Engineer: The target is a pyridoxamine 5'-phosphate oxidase family protein from Amycolatopsis.

Target sequence: MPTRTLSHGECVRLIRSPQRFRPVLASIDGQDPVSLTCFVRDDGDLLVPAGADRALVRRAAGRTVTITVTQRNLHAPGGWTVTGIGLARPLAAAERPRGISADFGLGLRVEIARLTGAVEEG

Starting nanobody, numbered sequentially along the chain: QVQLQESGGGLEQAGDSLRLSCAASGLISSNYDAGWFRQAPGKEREFVAYIIWIGGVTYYTNSVKGRFTISRDNAKNTVYLQMNSLKPEDTAVYYCARGTRLPTSLRPESFDYWGQGTQVTVSS

Predicted complex (target, then binder):
Amino acid sequence: MPTRTLSHGECVRLIRSPQRFRPVLASIDGQDPVSLTCFVRDDGDLLVPAGADRALVRRAAGRTVTITVTQRNLHAPGGWTVTGIGLARPLAAAERPRGISADFGLGLRVEIARLTGAVEEG
Amino acid sequence: QVQLQESGGGLEQAGDSLRLSCAASGLISSNYDAGWFRQAPGKEREFVAYIIWIGGVTYYTNSVKGRFTISRDNAKNTVYLQMNSLKPEDTAVYYCARGTRLPTSLRPESFDYWGQGTQVTVSS
Repeated sequence: MPTRTLSHGECVRLIRSPQRFRPVLASIDGQDPVSLTCFVRDDGDLLVPAGADRALVRRAAGRTVTITVTQRNLHAPGGWTVTGIGLARPLAAAERPRGISADFGLGLRVEIARLTGAVEEG
Repeated sequence: QVQLQESGGGLEQAGDSLRLSCAASGLISSNYDAGWFRQAPGKEREFVAYIIWIGGVTYYTNSVKGRFTISRDNAKNTVYLQMNSLKPEDTAVYYCARGTRLPTSLRPESFDYWGQGTQVTVSS
């Protein structure tokens, strides 16, 4: 299966889903990773609602976050994986996505510095 | 049927190295990520290392970072754990696991298939 490396821009286009939310594997400050359900902005930054894990969200502010997003083909081999690194900070009220029913009031924004990725065709 | 077979465990001294292998049959490798877990007597099975098969992205528990390396051989559908600078605290049964979904956490219930385990014992 050939693997193709993705540019930052290709990574942003893949992870910004029209479905609004996707699971993201996150490692905060080098700790064991957890899955968070995040809204992925058009610029690639992640928004984490407060309800995901309040204790984890509070501890993540000011910390480096490594993220991984993967999409596997349902009935065939292949898919893509994107990794990134960014800095978490509290989500500002003005940054809350409109039309989304999740509570972002005590949430986070992960400011993505770099994305890299790979695609494998089926 | 999916089957996972671990090998490579044994008795080592602190500071030694050991390489574990886990061969899989019956899987489409690009759809299944792989992990290594370990269980010491009287303890719960704990995460050691994880590799996302597409792209080869890796994660490690803090106590093994810089000492252990997970890797894969896509052609052989095999995952490895290279264990360097072994410590007595590494003594455990090591289990190979494979799964198809991004785990909600790196906990055992996130994985669909498991090997039988291989004992690693590290003496002082």

Analyst: All structures and binding effects here are computed predictions, untested by experiment.

Engineer: In round one, what comes of changing binder tyrosine 50 to serine and glycine 55 to alanine?

Analyst: Predicted affinity is far lower, so the starting design remains the current lead. In CDR2, Tyr50 rests on target Leu25, while Gly55 grazes target Ala118. The variant has no reliable pose, so lost aromatic packing and crowding at 55 are only possible causes.

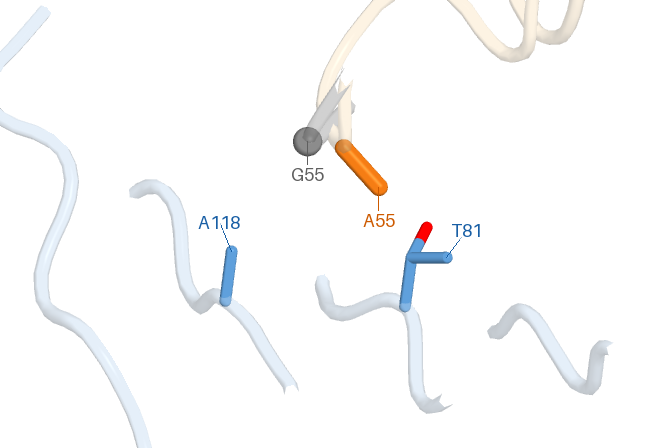
Glycine 55 to alanine near target Thr81 and Ala118, with the old residue gray, the new orange and the target blue. Each close-up shows one of several predicted models, with close polar atoms joined by dashes; the description keeps to bonds found in a majority of the models.

Engineer: How about isoleucine 54 to leucine with leucine 102 to phenylalanine?

Analyst: This pair is predicted to bind better and becomes the current lead. Leu54 in CDR2 trades target Gly78 and Gly79 for Ala118 and Val119, keeping Trp80, Glu120 and a backbone hydrogen bond to Thr81. Phe102 in CDR3 retains target Pro23, Val24 and Leu25 and adds Thr70.

Binder Trp53 also gains a hydrogen bond to target Thr70 and packing against Arg72 and Gly79, though binder Ser30 loses its bond to target Gly78. Different branching and a broader ring may fit these strands more closely, but their effects can't be separated.

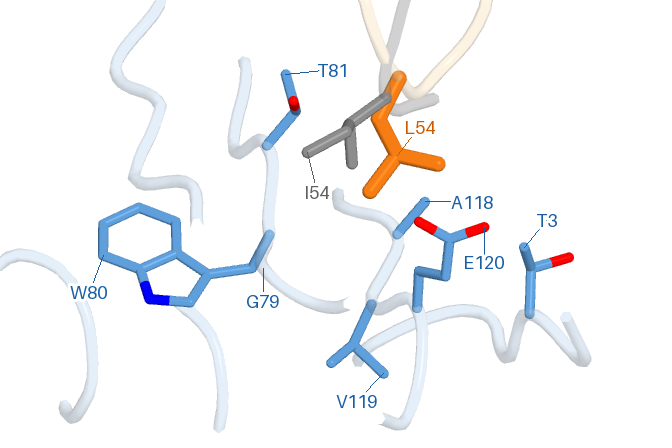
Isoleucine 54 to leucine, with target Trp80, Thr81, Ala118, Val119 and Glu120.

Engineer: Round three changes asparagine 31 to tyrosine and tyrosine 59 to glycine. What happens?

Analyst: By the model, it is far less likely to bind. In the current lead, Asn31 in CDR1 hydrogen-bonds to target Arg72 and Asn73. Tyr59 in CDR2 lies against target Leu25, Pro33 and Thr68, hydrogen-bonding to the last. No dependable pose emerges, plausibly because glycine supplies neither ring nor hydroxyl.

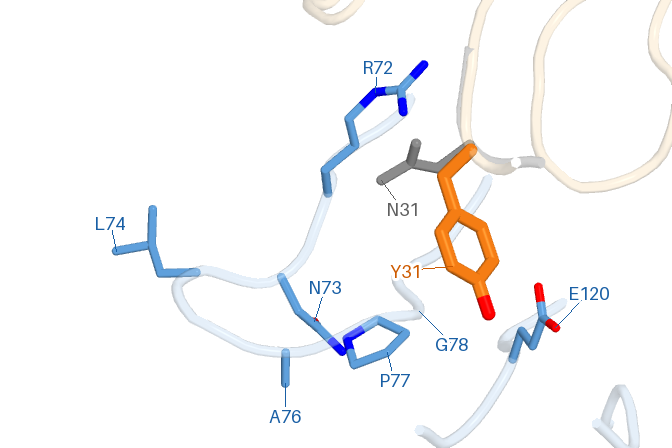
Asparagine 31 to tyrosine, with target Arg72, Asn73 and Ala76.

Engineer: And leucine 54 to phenylalanine, glycine 55 to threonine and threonine 104 to valine?

Analyst: Together they are predicted to bind much worse, and their new contacts are uncertain. Leu54 already fits against target Trp80 and Ala118, so extra bulk there and at 55 may crowd the loop. Thr104 in CDR3 bonds to target Ser35 through its backbone, which valine could in principle also do.

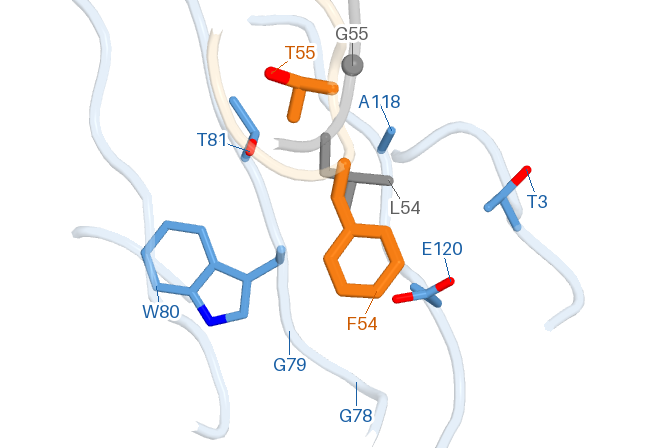
Leucine 54 to phenylalanine and glycine 55 to threonine, near target Trp80, Thr81 and Ala118.

Engineer: What about tyrosine 32 to serine, threonine 104 to proline and serine 105 to glycine?

Analyst: Predicted affinity is higher, and all three substitutions carry forward. The backbone hydrogen bond to target Ser35 passes from binder position 104 to Gly105, while Pro104 brushes target Leu25. Binder Pro103, Thr100 and Val57 gain packing against target Ser35, Arg72 and Thr68, respectively. Rigid proline beside flexible glycine may reshape CDR3 favorably. Position 32 in CDR1 only skims target Arg72 before and after, though an indirect contribution is possible.

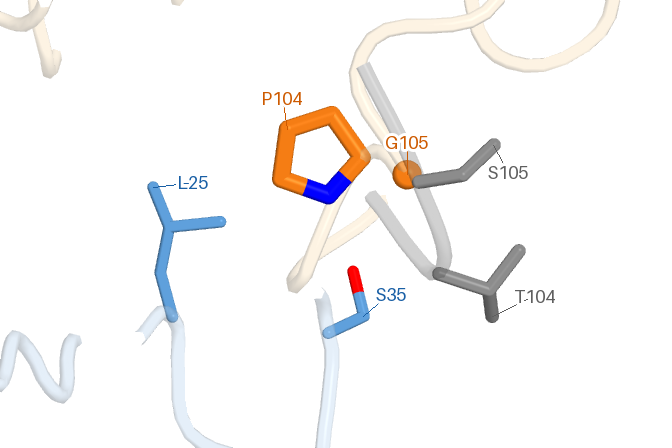
Threonine 104 to proline and serine 105 to glycine, with target Leu25 and Ser35.

Engineer: Round six takes asparagine 31 to phenylalanine and tryptophan 53 to aspartate. How does it fare?

Analyst: It is predicted to bind far worse. Neither new residue holds a stable contact. Gone are Asn31's backbone bond to target Arg72, and Trp53's bond to target Thr70 and packing against Arg72, Gly78 and Gly79. A small carboxylate probably cannot replace that broad ring in CDR2, even near an arginine.

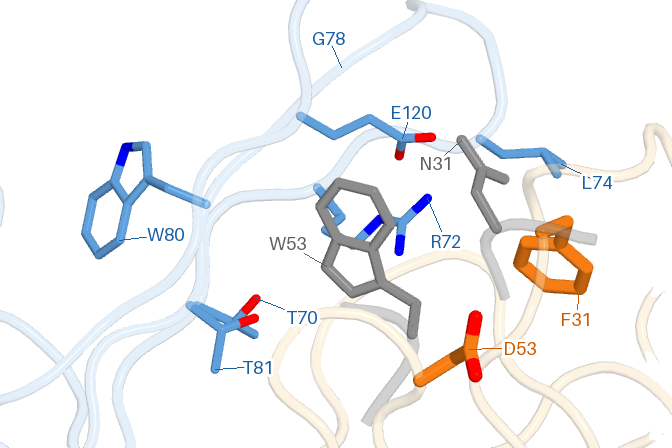
Tryptophan 53 to aspartate and asparagine 31 to phenylalanine, with target Thr70, Arg72 and Gly78.

Engineer: What follows from aspartate 33 to tryptophan with tyrosine 59 to serine?

Analyst: Binding is much less likely, by the model, which cannot place the variant reliably. Asp33 in CDR1 forms a salt bridge with target Arg72, something neutral tryptophan cannot do. Serine keeps a hydroxyl but is probably too short to cover Tyr59's patch of target Leu25, Ser27, Pro33 and Thr68.

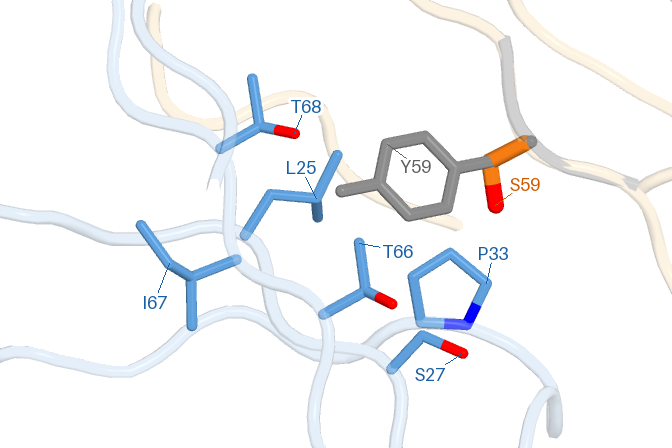
Tyrosine 59 to serine, with target Leu25, Ser27, Pro33 and Thr68.

Engineer: And aspartate 33 to tryptophan alongside proline 104 to leucine and leucine 106 to isoleucine?

Analyst: Predicted affinity is far lower. Trp33 finds no lasting contact to replace the salt bridge, and binder Trp53 loses its hold on target Thr70, Arg72 and Gly78. In CDR3, position 104 shifts its light touch from target Leu25 to Ser35, and Ile106 keeps target Pro33 but exchanges Leu25 for Asp32. Some packing appears elsewhere, apparently too little to compensate.

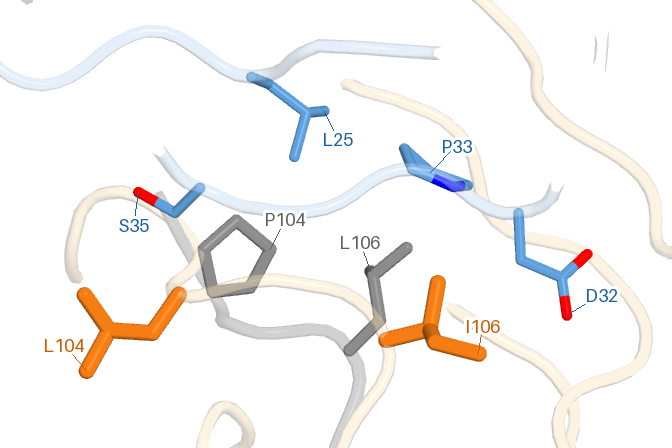
Leucine 106 to isoleucine and proline 104 to leucine, with target Leu25, Asp32, Pro33 and Ser35.

Engineer: Round nine changes tyrosine 50 to phenylalanine and glycine 55 to glutamate. The result?

Analyst: The variant is predicted to bind much worse and has no trustworthy pose. Phenylalanine preserves the ring that meets target Leu25, so I suspect the charged bulk added beside target Ala118. The missing hydroxyl could matter too.

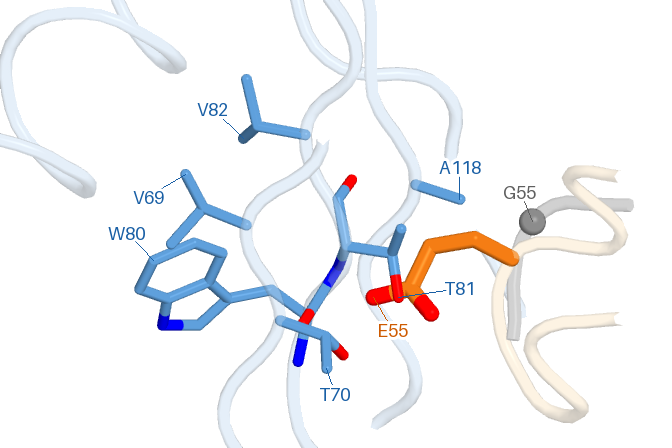
Glycine 55 to glutamate, near target Trp80, Thr81 and Ala118.

Engineer: What about glycine 55 to isoleucine and glycine 105 to tyrosine?

Analyst: The model makes binding far less likely and leaves the new contacts unresolved. Gly55 sits at the edge of target Ala118, and Gly105's backbone bonds to target Ser35. Either site may need glycine's small size or backbone freedom.

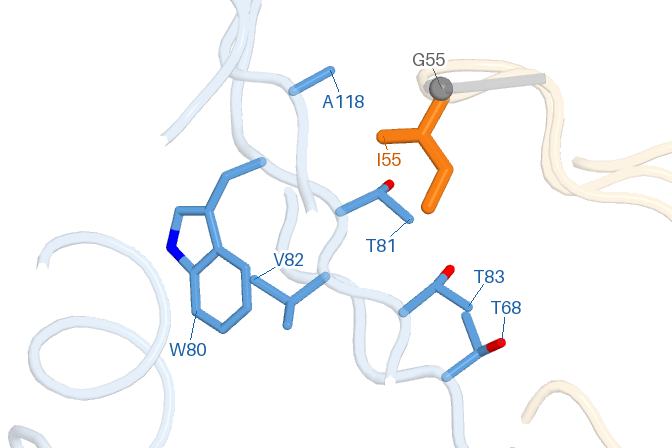
Glycine 55 to isoleucine, near target Thr81, Thr83 and Ala118.

Engineer: How do proline 103 to tyrosine and leucine 106 to phenylalanine fare?

Analyst: This design is predicted to bind far better and becomes the current lead. Phe106 keeps target Leu25 and Pro33 and adds Val34, a nonpolar patch suited to an aromatic ring. Tyr103 retains target Pro23 but gives up Val24 and Ser35.

Binder Tyr59 now reaches target Ala26, and framework Asn62 replaces Thr61 in hydrogen-bonding to target Asp32, while binder Thr100 loses its bond and packing with target Arg72. Fuller coverage of the patch may explain the gain, though neither substitution is tested alone.

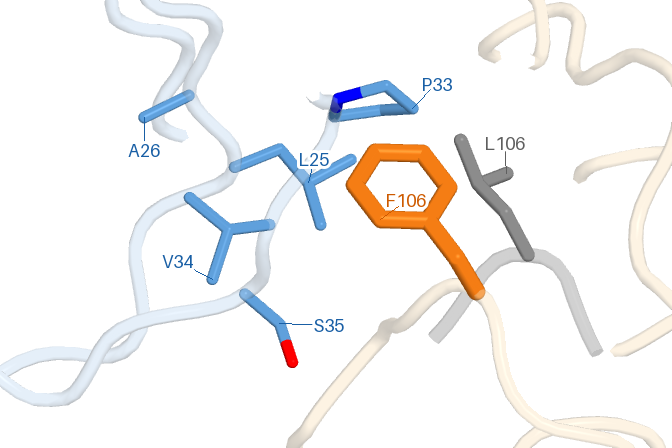
Leucine 106 to phenylalanine, with target Leu25, Pro33 and Val34.

Engineer: Round twelve has aspartate 33 to serine, phenylalanine 102 to tryptophan and phenylalanine 106 to tyrosine. What happens?

Analyst: Predicted affinity is much lower, with no settled pose. Serine removes the charge that pairs with target Arg72, and tyrosine adds a polar group to the ring facing target Leu25, Pro33 and Val34. Either could hurt. Phe102 by now only grazes target Pro23, so contacts say little about enlarging it.

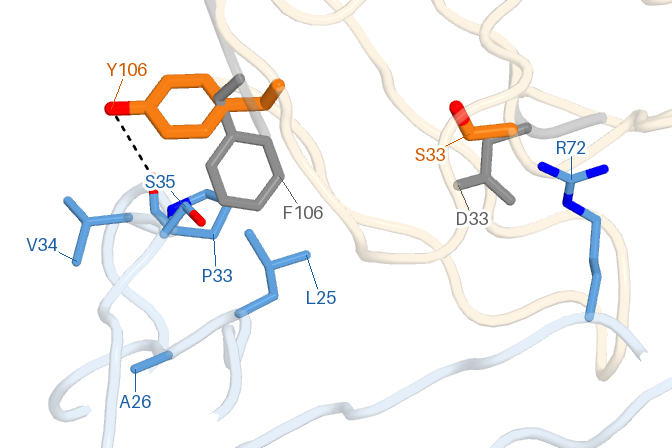
Phenylalanine 106 to tyrosine and aspartate 33 to serine, with target Leu25, Pro33, Val34 and Arg72.

Engineer: And valine 57 to proline, tyrosine 59 to leucine and threonine 100 to phenylalanine?

Analyst: That combination is far less likely to bind, by the model, and its placement is uncertain. Leucine cannot reproduce Tyr59's ring or hydrogen-bonding hydroxyl; the tyrosine bonds to target Thr68 and the Leu25 backbone. Proline may distort CDR2 where Val57 meets target Thr68. Thr100 has only a glancing contact with target Arg72 to lose.

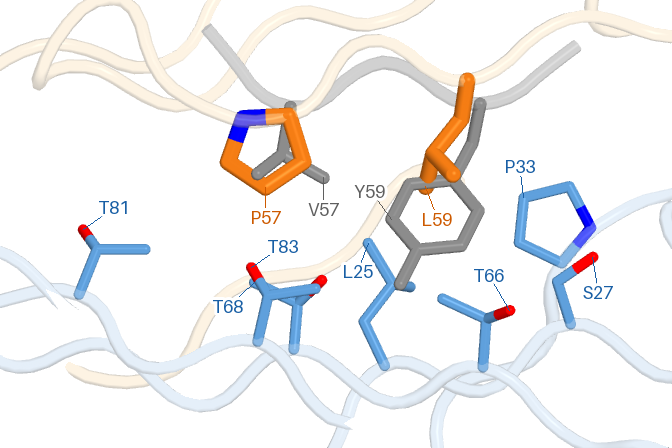
Tyrosine 59 to leucine and valine 57 to proline, with target Leu25, Pro33, Thr68 and Thr83.

Engineer: What comes of glycine 99 to phenylalanine, tyrosine 103 to asparagine and phenylalanine 106 to tyrosine?

Analyst: This CDR3 variant is predicted to bind far worse. Position 99 still skims target Arg72, and 103 still meets target Pro23. Tyr106, however, loses target Leu25 while keeping Pro33 and Val34. Despite new framework contacts, binder Val57 leaves target Thr68, and binder Tyr59 loses target Ala26 and its bond to Leu25. The added hydroxyl may unsettle the patch that the two rings share.

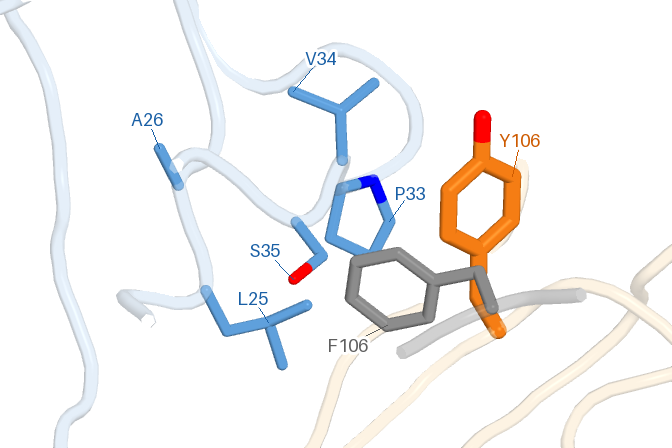
Phenylalanine 106 to tyrosine, with target Leu25, Ala26, Pro33 and Val34.

Engineer: Round fifteen changes leucine 54 to glycine and phenylalanine 106 to leucine. How does it compare?

Analyst: Predicted affinity is far lower, and no convincing pose forms. Glycine removes the side chain lying against target Trp80, Ala118, Val119 and Glu120. Leucine at 106 serves in earlier leads but lacks phenylalanine's contact with target Val34, so both sites probably lose packing.

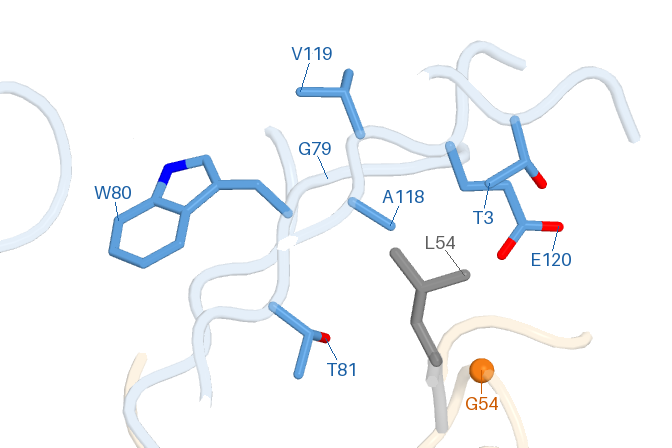
Leucine 54 to glycine, with target Trp80, Ala118, Val119 and Glu120.

Engineer: What about asparagine 31 to arginine, leucine 54 to methionine and valine 57 to alanine?

Analyst: By the model, binding is much less likely, and the new contacts can't be assigned. Asn31's backbone bonds to target Arg72, which another arginine might repel. Flexible methionine may fit less snugly against target Trp80, and alanine offers target Thr68 less surface than valine.

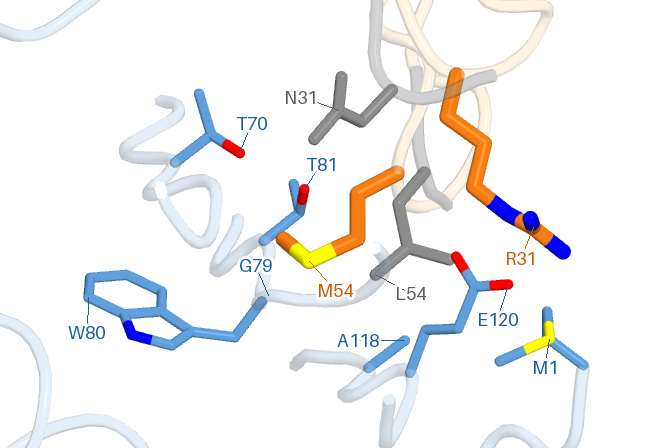
Leucine 54 to methionine and asparagine 31 to arginine, with target Thr70, Trp80, Ala118 and Glu120.

Engineer: Which design is best overall, and what does this target want?

Analyst: The round eleven design, which is predicted to bind far better than the start. It carries Ser32, Leu54, Phe102, Tyr103, Pro104, Gly105 and Phe106, and its interface is modeled with confidence.

Final sequence: QVQLQESGGGLEQAGDSLRLSCAASGLISSNSDAGWFRQAPGKEREFVAYIIWLGGVTYYTNSVKGRFTISRDNAKNTVYLQMNSLKPEDTAVYYCARGTRFYPGFRPESFDYWGQGTQVTVSS

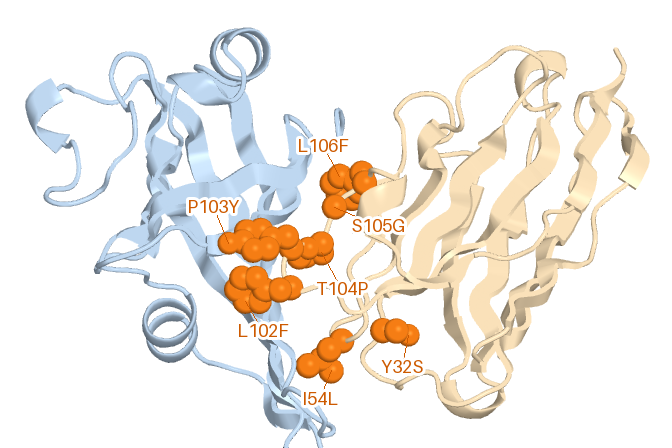
The final complex, with the target pale blue, the binder pale orange and side chains that differ from the start as orange spheres.

Analyst: The predictions favor aromatic coverage around target Leu25 and Pro33, from binder Tyr50, a nonpolar Phe106, and a Tyr59 that both packs and hydrogen-bonds. At target Arg72, they favor binder Asp33's negative charge and Trp53's broad ring. Binder Leu54 suits the strands around target Trp80, and Ile52 and Val57 supply aliphatic packing against target Thr68. Binder Pro104 and Gly105 appear to suit the CDR3 loop, while framework Asn62 and Lys65 bond to the target loop from Gly30 to Asp32.

They disfavor removing the charge at binder position 33, shrinking 53, 54 or 59, adding a hydroxyl at 106, or giving Gly55 a side chain. Because every round combines substitutions, each single-position preference remains an inference.